Antibody variants against a Cupriavidus lysozyme inhibitor domain

The target is a C-type lysozyme inhibitor domain-containing protein from Cupriavidus.

Target sequence: MPRHLILSRTRIVALLAFVCASATAQAARAPGIDGVRFPEVRTMRYQCDGGKTLTVRYFNSQDNQAAVFRIDGKPVLAVSTVAASGARYVGGRYEWWTKGESGTLRDLMQAENAAPVLADCKAGS

Starting antibody Fv, numbered sequentially along each chain: VH: EVQLVESGAEVKKPGSSVKVSCKASGDTLSKHAISWVRQAPGQGLEWMGGILPSVGARNYAQKFQGRVTITADESTSTAYMELSSLRSEDTAVYYCARDPGGDDSSSDSEDDQQVWGQGTTVTVSS VL: QSALTQPASVSGSLGQSVTISCTGSSSYIGGYNEVSWYQQHPGKAPNLMIYDTNRPSGVSNRFSGSKSGNTASLTISGLQAEDEADYYCSSLGRNTPIVFGGGTKLTVL

Co-folded model of the target and the binder:
């Protein structure tokens, strides 16, 4: 009696190959903006004063760095700017400045002595 | 206790490149920024650039932009500084330094301490 | 020329106080810019003495830092022979890269 395995094997192999090809095609691109690419993406989660939290996604290449975070559910794109200690990102009215595992979010439209929007943010969980 | 151990002295020809390593022992690099500072014989300190490995951020002094590349390998707790197109003026001692912790509300006095490597002498001569 | 100006040398006698100045524009010294001070003995790596106006753990209370207008100052009281070294200020800020002053050689007489 012939085995029913030949047709089943062919169908299984074809389905697996199709699924694998589809997955790899969808995942191929690094995020970018008009020729500026960010092959490295990191996510950091911060616990801040007052029980507040912030999630920051960092987009990196050798020459360019950016951060994305949400304020009141709205995304903010902040680009890296000159800072010798830690990392400083500016976008719209916001400044995110992280040193080591800590950071501070400020609103640049406020006075220099105004309280930060988010203070004592610490990476951890 | 954190120590930074740099790679050994190098003698290089003009036009070549040098890559200095900086290995942290006793802790990881990801918590702190790593700076690179050089000092030519009889001269002052000159900041070259730095990296914050936890977020992947890099900064370079304008003087070295285009010639310096700073990287880190978190799995080996090692930072690297590569300087290309060497010339005699690049003869110096090259230091790595772990910067102090990132905020003024730090819970530990070790966060306000800076740690330096022993220095790597790079001599560029023809 | 460095963006931060220090005197090339200063001197003081044992037990006296000495002040080393570091002057720059408001882009480098004023505002939120952090000014730090480093001590370097010959053949050694620099050592952080003052971080903004704070003294790191393990640094003698004979060392103090202050800032007023566009001038930062390192004051060393009760001078000891081992205080003889080169001293560098540095500026660290939101809008400027890190820079070092040209250094000041302290001689203890």
């Amino acid at each position: 009696m012939p085995r029913h395995l030949i047709l089943s094997r062919t169908r299984i192999v074809a389905l697996l190959a199709f699924v694998c090809a589809s997955a790899t095609a969808q995942a191929a691109r690094a995020p970018g903006i008009d020729g500026v690419r960010f092959p490295e993406v990191r996510t950091m989660r911060y616990q801040c004063d007052g029980g507040k939290t912030l999630t920051v996604r960092y987009f990196n290449s050798q020459d360019n760095q950016a951060a994305v975070f949400r304020i009141d559910g709205k995304p903010v794109l902040a680009v890296s700017t000159v800072a010798a200690s830690g990392a400083r990102y500016v976008g719209g009215r916001y400044e995110w400045w992280t040193k080591g595992e800590s950071g501070t979010l400020r609103d640049l439209m406020q006075a220099e002595n105004a309280a930060p929007v988010l203070a004592d943010c610490k990476a951890g969980s | 206790e954190v120590q930074l151990v740099e790679s050994g002295a190098e003698v290089k020809k003009p036009g070549s490149s040098v890559k200095v390593s900086c290995k942290a022992s006793g802790d990881t690099l990801s918590k702190h920024a790593i700076s690179w500072v050089r000092q030519a014989p009889g001269q002052g300190l000159e900041w070259m650039g730095g990296i914050l490995p936890s977020v992947g951020a890099r900064n370079y002094a304008q003087k070295f932009q285009g010639r310096v590349t700073i990287t880190a390998d978190e799995s080996t707790s090692t930072a690297y500084m590569e300087l290309s197109s060497l010339r005699s003026e690049d003869t110096a001692v090259y230091y790595c330094a772990r910067d102090p912790g990132g905020d003024d509300s730090s819970s530990d006095s070790e966060d306000d301490q800076q740690v330096w490597g022993q220095g790597t002498t790079v001599t560029v001569s023809s | 020329q460095s963006a931060l100006t220090q005197p090339a040398s200063v001197s003081g006698s044992l037990g006296q106080s000495v002040t080393i100045s570091c002057t720059g524009s408001s882009s480098y010294i004023g505002g939120y810019n952090e000014v730090s001070w480093y001590q370097q003995h010959p053949g050694k790596a620099p050592n952080l003495m003052i971080y903004d106006t704070n003294r790191p753990s393990g640094v003698s209370n004979r060392f103090s830092g202050s800032k007023s207008g566009n001038t930062a100052s390192l004051t060393i009281s009760g001078l000891q022979a081992e205080d003889e070294a080169d001293y560098y200020c540095s500026s660290l800020g939101r809008n400027t890269p890190i820079v070092f002053g040209g250094g000041t050689k302290l001689t203890v007489l």

Every structure and every shift in binding described here is predicted rather than measured.

Round 1 makes the change VH V55L, in CDR-H2, and is predicted to impair binding. The valine rests against target Y58, and its backbone hydrogen-bonds to target N60. Leucine is also hydrophobic but longer and differently branched, so shape may matter here, although the variant cannot be placed reliably. The starting design remains the current lead.

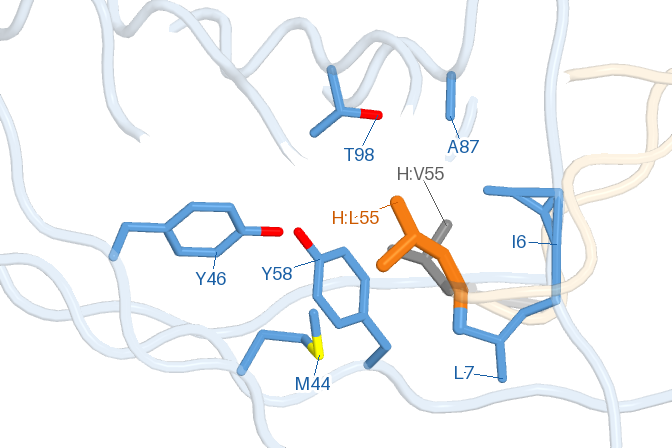
VH V55L is shown near target Y46, Y58 and T98, with the old side chain gray, the new one orange and target residues blue. Each close-up shows one of several predicted models, with close polar atoms joined by dashes; the text follows the consensus of the predictions, so the two can differ.

In round 2, VL G93F in CDR-L3 ranks worse. The glycine only grazes target A83 and W97, and the variant yields no dependable structure. A ring may not fit here, or the loop may need glycine's backbone freedom.

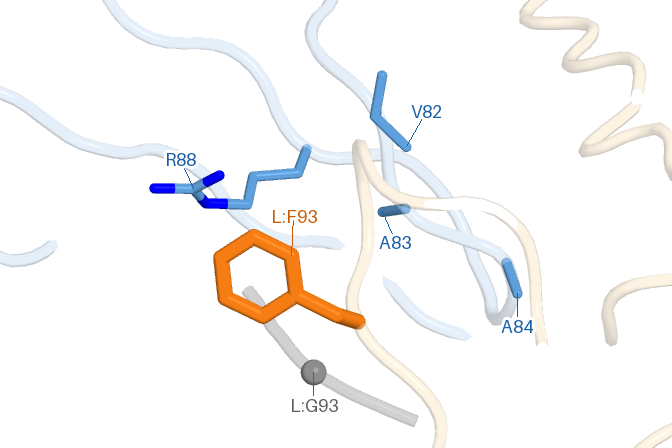
VL G93F is overlaid on the earlier pose, beside target V82, A83, A84 and R88.

Round 3 pairs VH V55M with VH R58T, and computed binding goes down sharply. The valine's neighbours are target Y58 and N60, whereas the arginine merely brushes target S61, Q62 and Q65. The new contacts are uncertain, and the loss cannot be assigned to either change alone.

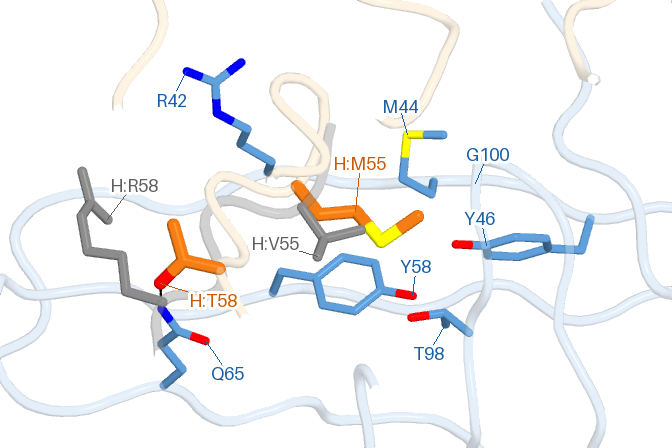
VH V55M and R58T appear with target R42, Y46, Y58 and Q65.

For VH P53A with VH V55G, in round 4, the predicted effect is negative. Both original residues form backbone hydrogen bonds, the proline to target R42 and the valine to target N60. No trustworthy pose emerges, but these replacements could loosen the loop, and glycine has no side chain to lay against target Y58.

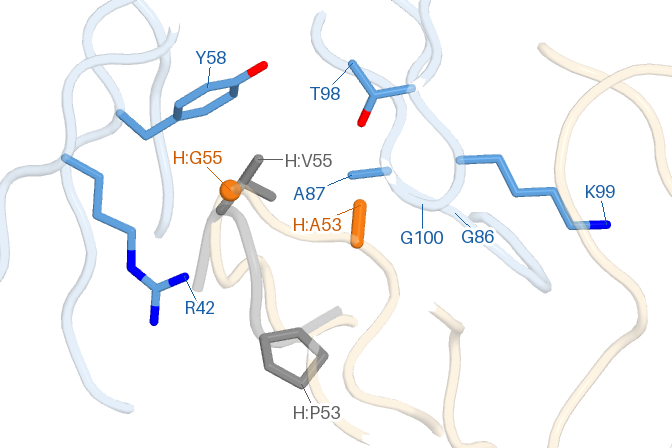
VH P53A and V55G appear with target R42, Y58 and T98.

Round 5 tries VL G93L, which is expected to reduce affinity. How leucine sits near target A83 and W97 is unresolved. Since aromatic and aliphatic replacements both rank below glycine, its sparse contacts probably do not signal room for a large side chain.

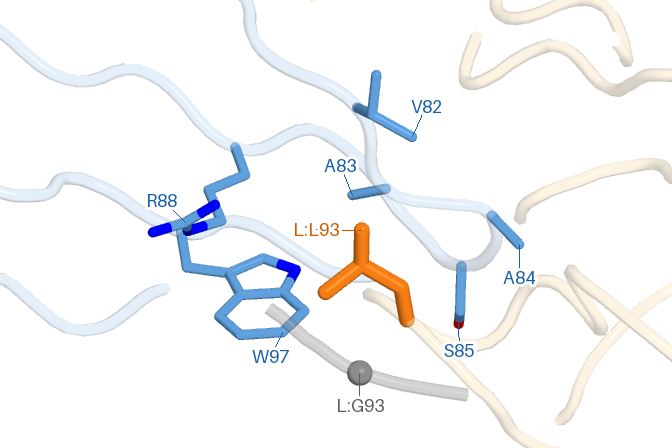
VL G93L is overlaid on the earlier pose, near target A83, S85 and W97.

Round 6, VL R94E, is predicted to impair binding. The arginine lies close to target R88 and R106, so reversing its charge might seem attractive. Yet it also forms a salt bridge with target E95, leans on R88, E95 and W97, and hydrogen-bonds through its backbone to R88. The variant's pose is uncertain, but glutamate would presumably turn that salt bridge into repulsion.

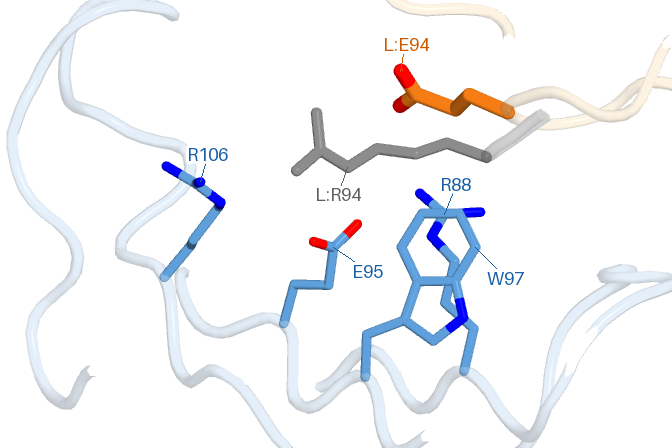
VL R94E is overlaid on the earlier pose, among target R88, E95, W97 and R106.

With VH G102W and VL R94Q in round 7, computed binding goes down. The CDR-H3 glycine lightly touches target K99 and S102, where tryptophan might crowd the surface, while neutral glutamine cannot keep the salt bridge to target E95. There is no reliable model of the pair, and either change could be responsible.

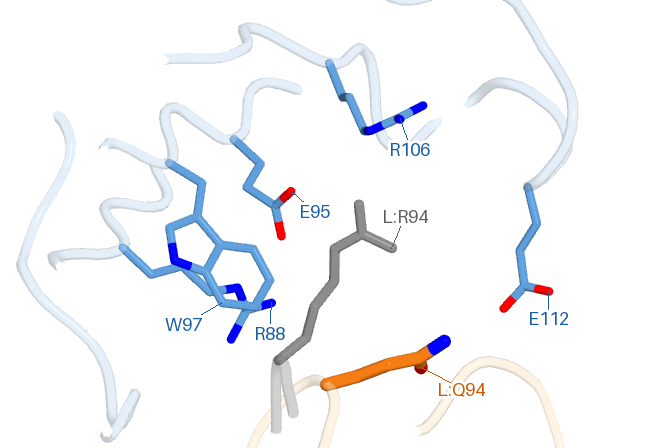
VL R94Q is overlaid on the earlier pose, with target R88, E95, W97 and E112.

Round 8 combines VH R58Q with VL L92E and is predicted to improve binding. The leucine simply lay against target A84 and S85. Glutamate keeps the packing on A84 and adds hydrogen bonds to the backbone of both residues and to the S85 side chain. A carboxylate suits a loop offering backbone amides and a hydroxyl.

VH Q58, like the arginine, hardly contacts the target. The pose also shifts: VH S54 gains a backbone hydrogen bond to target R42, VL Y32 meets target N113, and VH Y60 loses its hydrogen bond to target Q62. Neither change is tested alone, so the credit belongs to the pair, and both enter the current lead.

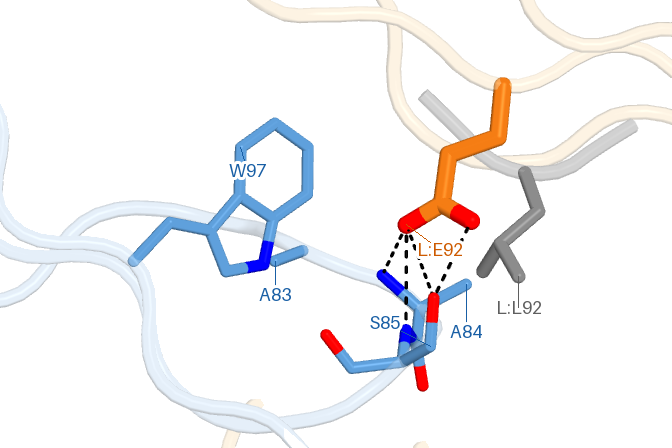
VL L92E appears with target A83, A84, S85 and W97.

In round 9, VH S54R with VH V55Y ranks far worse. This stretch holds target R42 and N60 through its backbone, with the valine against target Y58. The variant cannot be positioned with confidence, but such bulky residues may keep the loop from approaching closely enough.

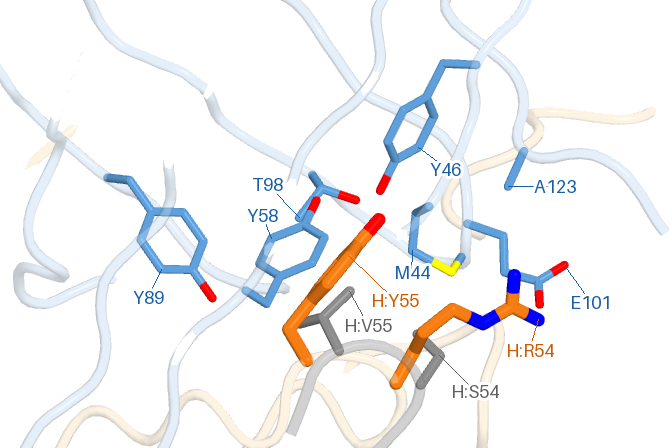
VH S54R and V55Y are overlaid on the earlier pose, near target Y46, Y58, Y89 and E101.

The predicted effect of round 10, VL R94D, is strongly negative. In the current lead, the arginine forms salt bridges with target E95 and E112 and also lies against L108. Aspartate's placement is unknown, but it is short and carries the same charge as those glutamates. As in rounds 6 and 7, attraction to the acidic residues seems to outweigh repulsion from the nearby target arginines.

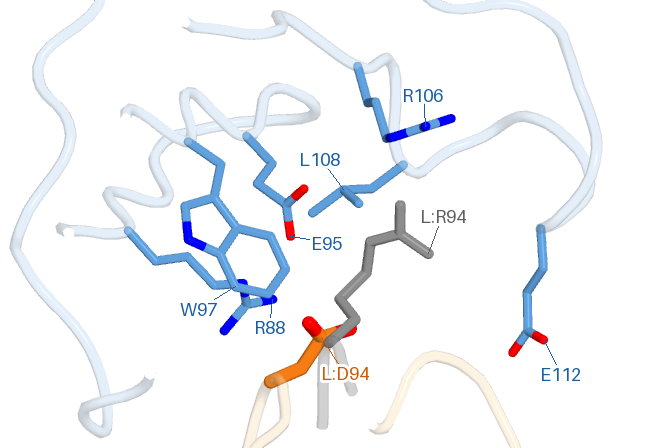
VL R94D appears among target R88, E95, L108 and E112.

Round 11 introduces VH A57Q, which is expected to reduce affinity greatly. The alanine makes only glancing contact with target Q65, A87 and Y89. Without a dependable structure the cause is open, though glutamine may fit poorly among them.

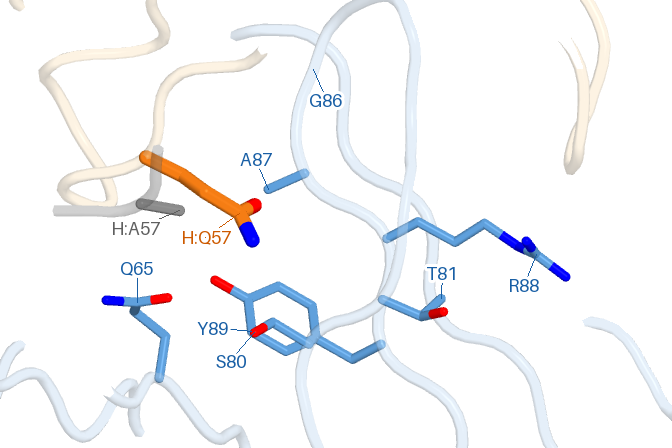
VH A57Q appears with target Q65, S80, A87 and Y89.

Round 12 introduces VH A57N, which is expected to enhance affinity greatly. Where alanine scarcely reached the surface, asparagine hydrogen-bonds to target S80 and Y89 and settles against A87. Next door, VH Q58 gains a hydrogen bond to the backbone of target Q62. Asparagine carries the same amide as glutamine on a chain one methylene shorter, so reach probably decides whether it can pair with those hydroxyls. The change joins the current lead.

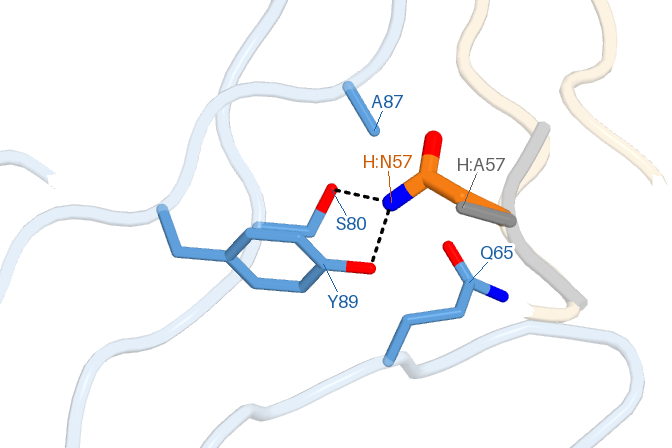
VH A57N appears with target Q65, S80, A87 and Y89.

Computed binding goes down with VL P97S in round 13. The proline presses against target V82, whereas serine only skims V82 and A84. Elsewhere, VH D111 approaches the like-charged target E101, and VL R94 stops packing against target E112, although VL Y32 gains a hydrogen bond to that residue's backbone. Proline likely supplies both a nonpolar surface and loop rigidity, and it stays.

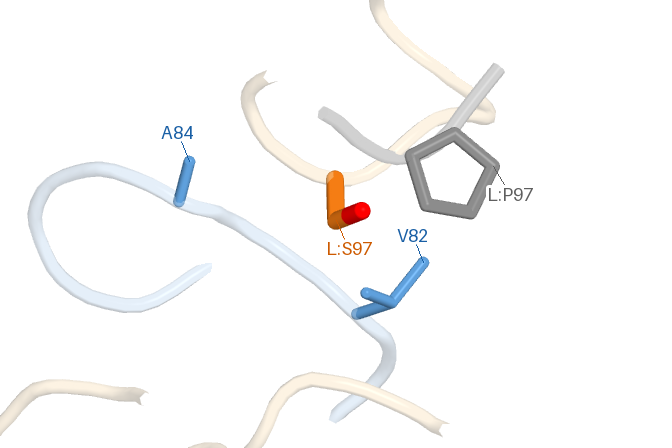
VL P97S appears beside target V82 and A84.

Round 14, VH N59L with VL Y32N, ranks far worse. Leucine trades a hydrogen bond to the backbone of target A83 for packing against V82. In CDR-L1, asparagine still touches target E112 and now hydrogen-bonds to it, but gives up tyrosine's packing and hydrogen bond with N113. The framework residue VH W47 also loses contact with target V82, A83 and A84. New contacts from VH N57 to target Q65 and from VL N95 to target R88 apparently do not compensate, and the two changes' effects cannot be separated.

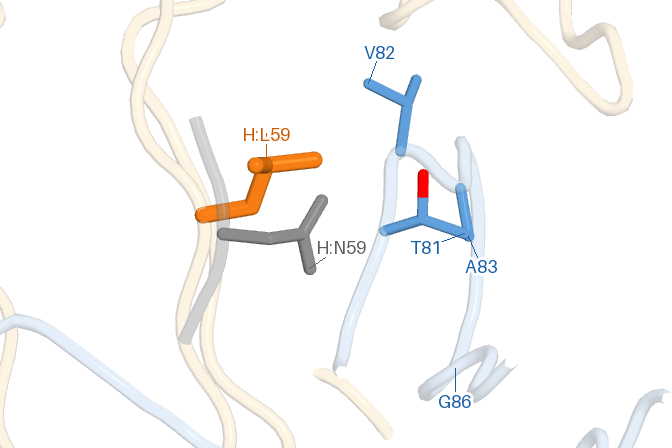
VH N59L appears with target T81, V82, A83 and G86.

Round 15 combines VH G56M with VL E92D and is predicted to impair binding. Methionine packs against target R42 and N60, which glycine only grazed. Aspartate still meets target A84 but lacks glutamate's hydrogen bonds to A84 and S85, plausibly because it is shorter. VL R94 gains packing with target E95 and W97, while VH W47 loses target V82 and A83, and VH Q58 loses its bond to target Q62. Either change may contribute, and neither is kept.

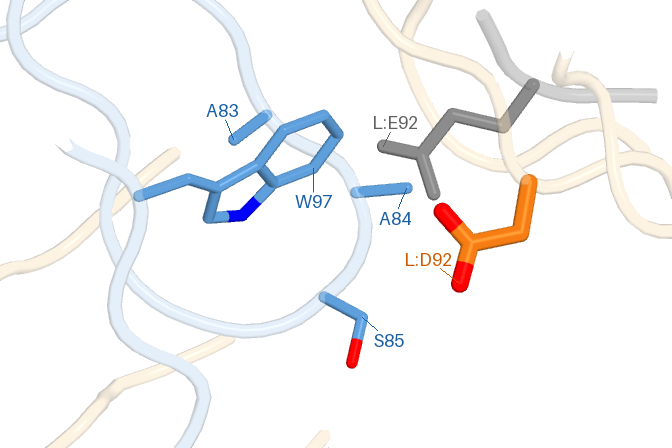
VL E92D appears with target A83, A84, S85 and W97.

The best design overall is the lead from round 12, carrying VH A57N, VH R58Q and VL L92E. It ranks far better than the start, and its interface is predicted with confidence.

Final design: VH: EVQLVESGAEVKKPGSSVKVSCKASGDTLSKHAISWVRQAPGQGLEWMGGILPSVGNQNYAQKFQGRVTITADESTSTAYMELSSLRSEDTAVYYCARDPGGDDSSSDSEDDQQVWGQGTTVTVSS VL: QSALTQPASVSGSLGQSVTISCTGSSSYIGGYNEVSWYQQHPGKAPNLMIYDTNRPSGVSNRFSGSKSGNTASLTISGLQAEDEADYYCSSEGRNTPIVFGGGTKLTVL

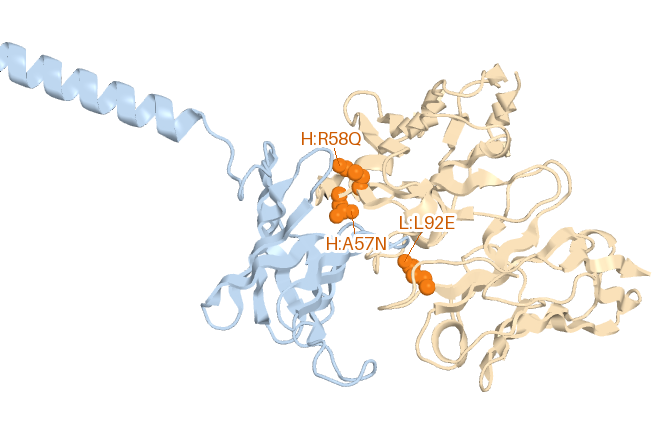
The final complex shows the target in pale blue and the binder in pale orange, with side chains that differ from the start as orange spheres.

Against this target, the predictions favor an interface carried mainly by CDR-H2 and CDR-L3, with polar side chains of well-matched length. The clearest case is asparagine at VH 57, facing target S80 and Y89. Glutamate at VL 92, which reaches target A84 and S85, is favored together with glutamine at VH 58. Around the target's V82 to A84 stretch, the best model keeps nonpolar packing from VH W47, VL P97 and VL I98, plus a hydrogen bond from VH N59.

The predictions also favor valine at VH 55 against target Y58, glycine at VL 93, and arginine at VL 94 opposite target E95. They disfavor longer side chains at VH 55, glutamine at VH 57, bulk at VL 93, acidic residues at VL 94 and serine at VL 97.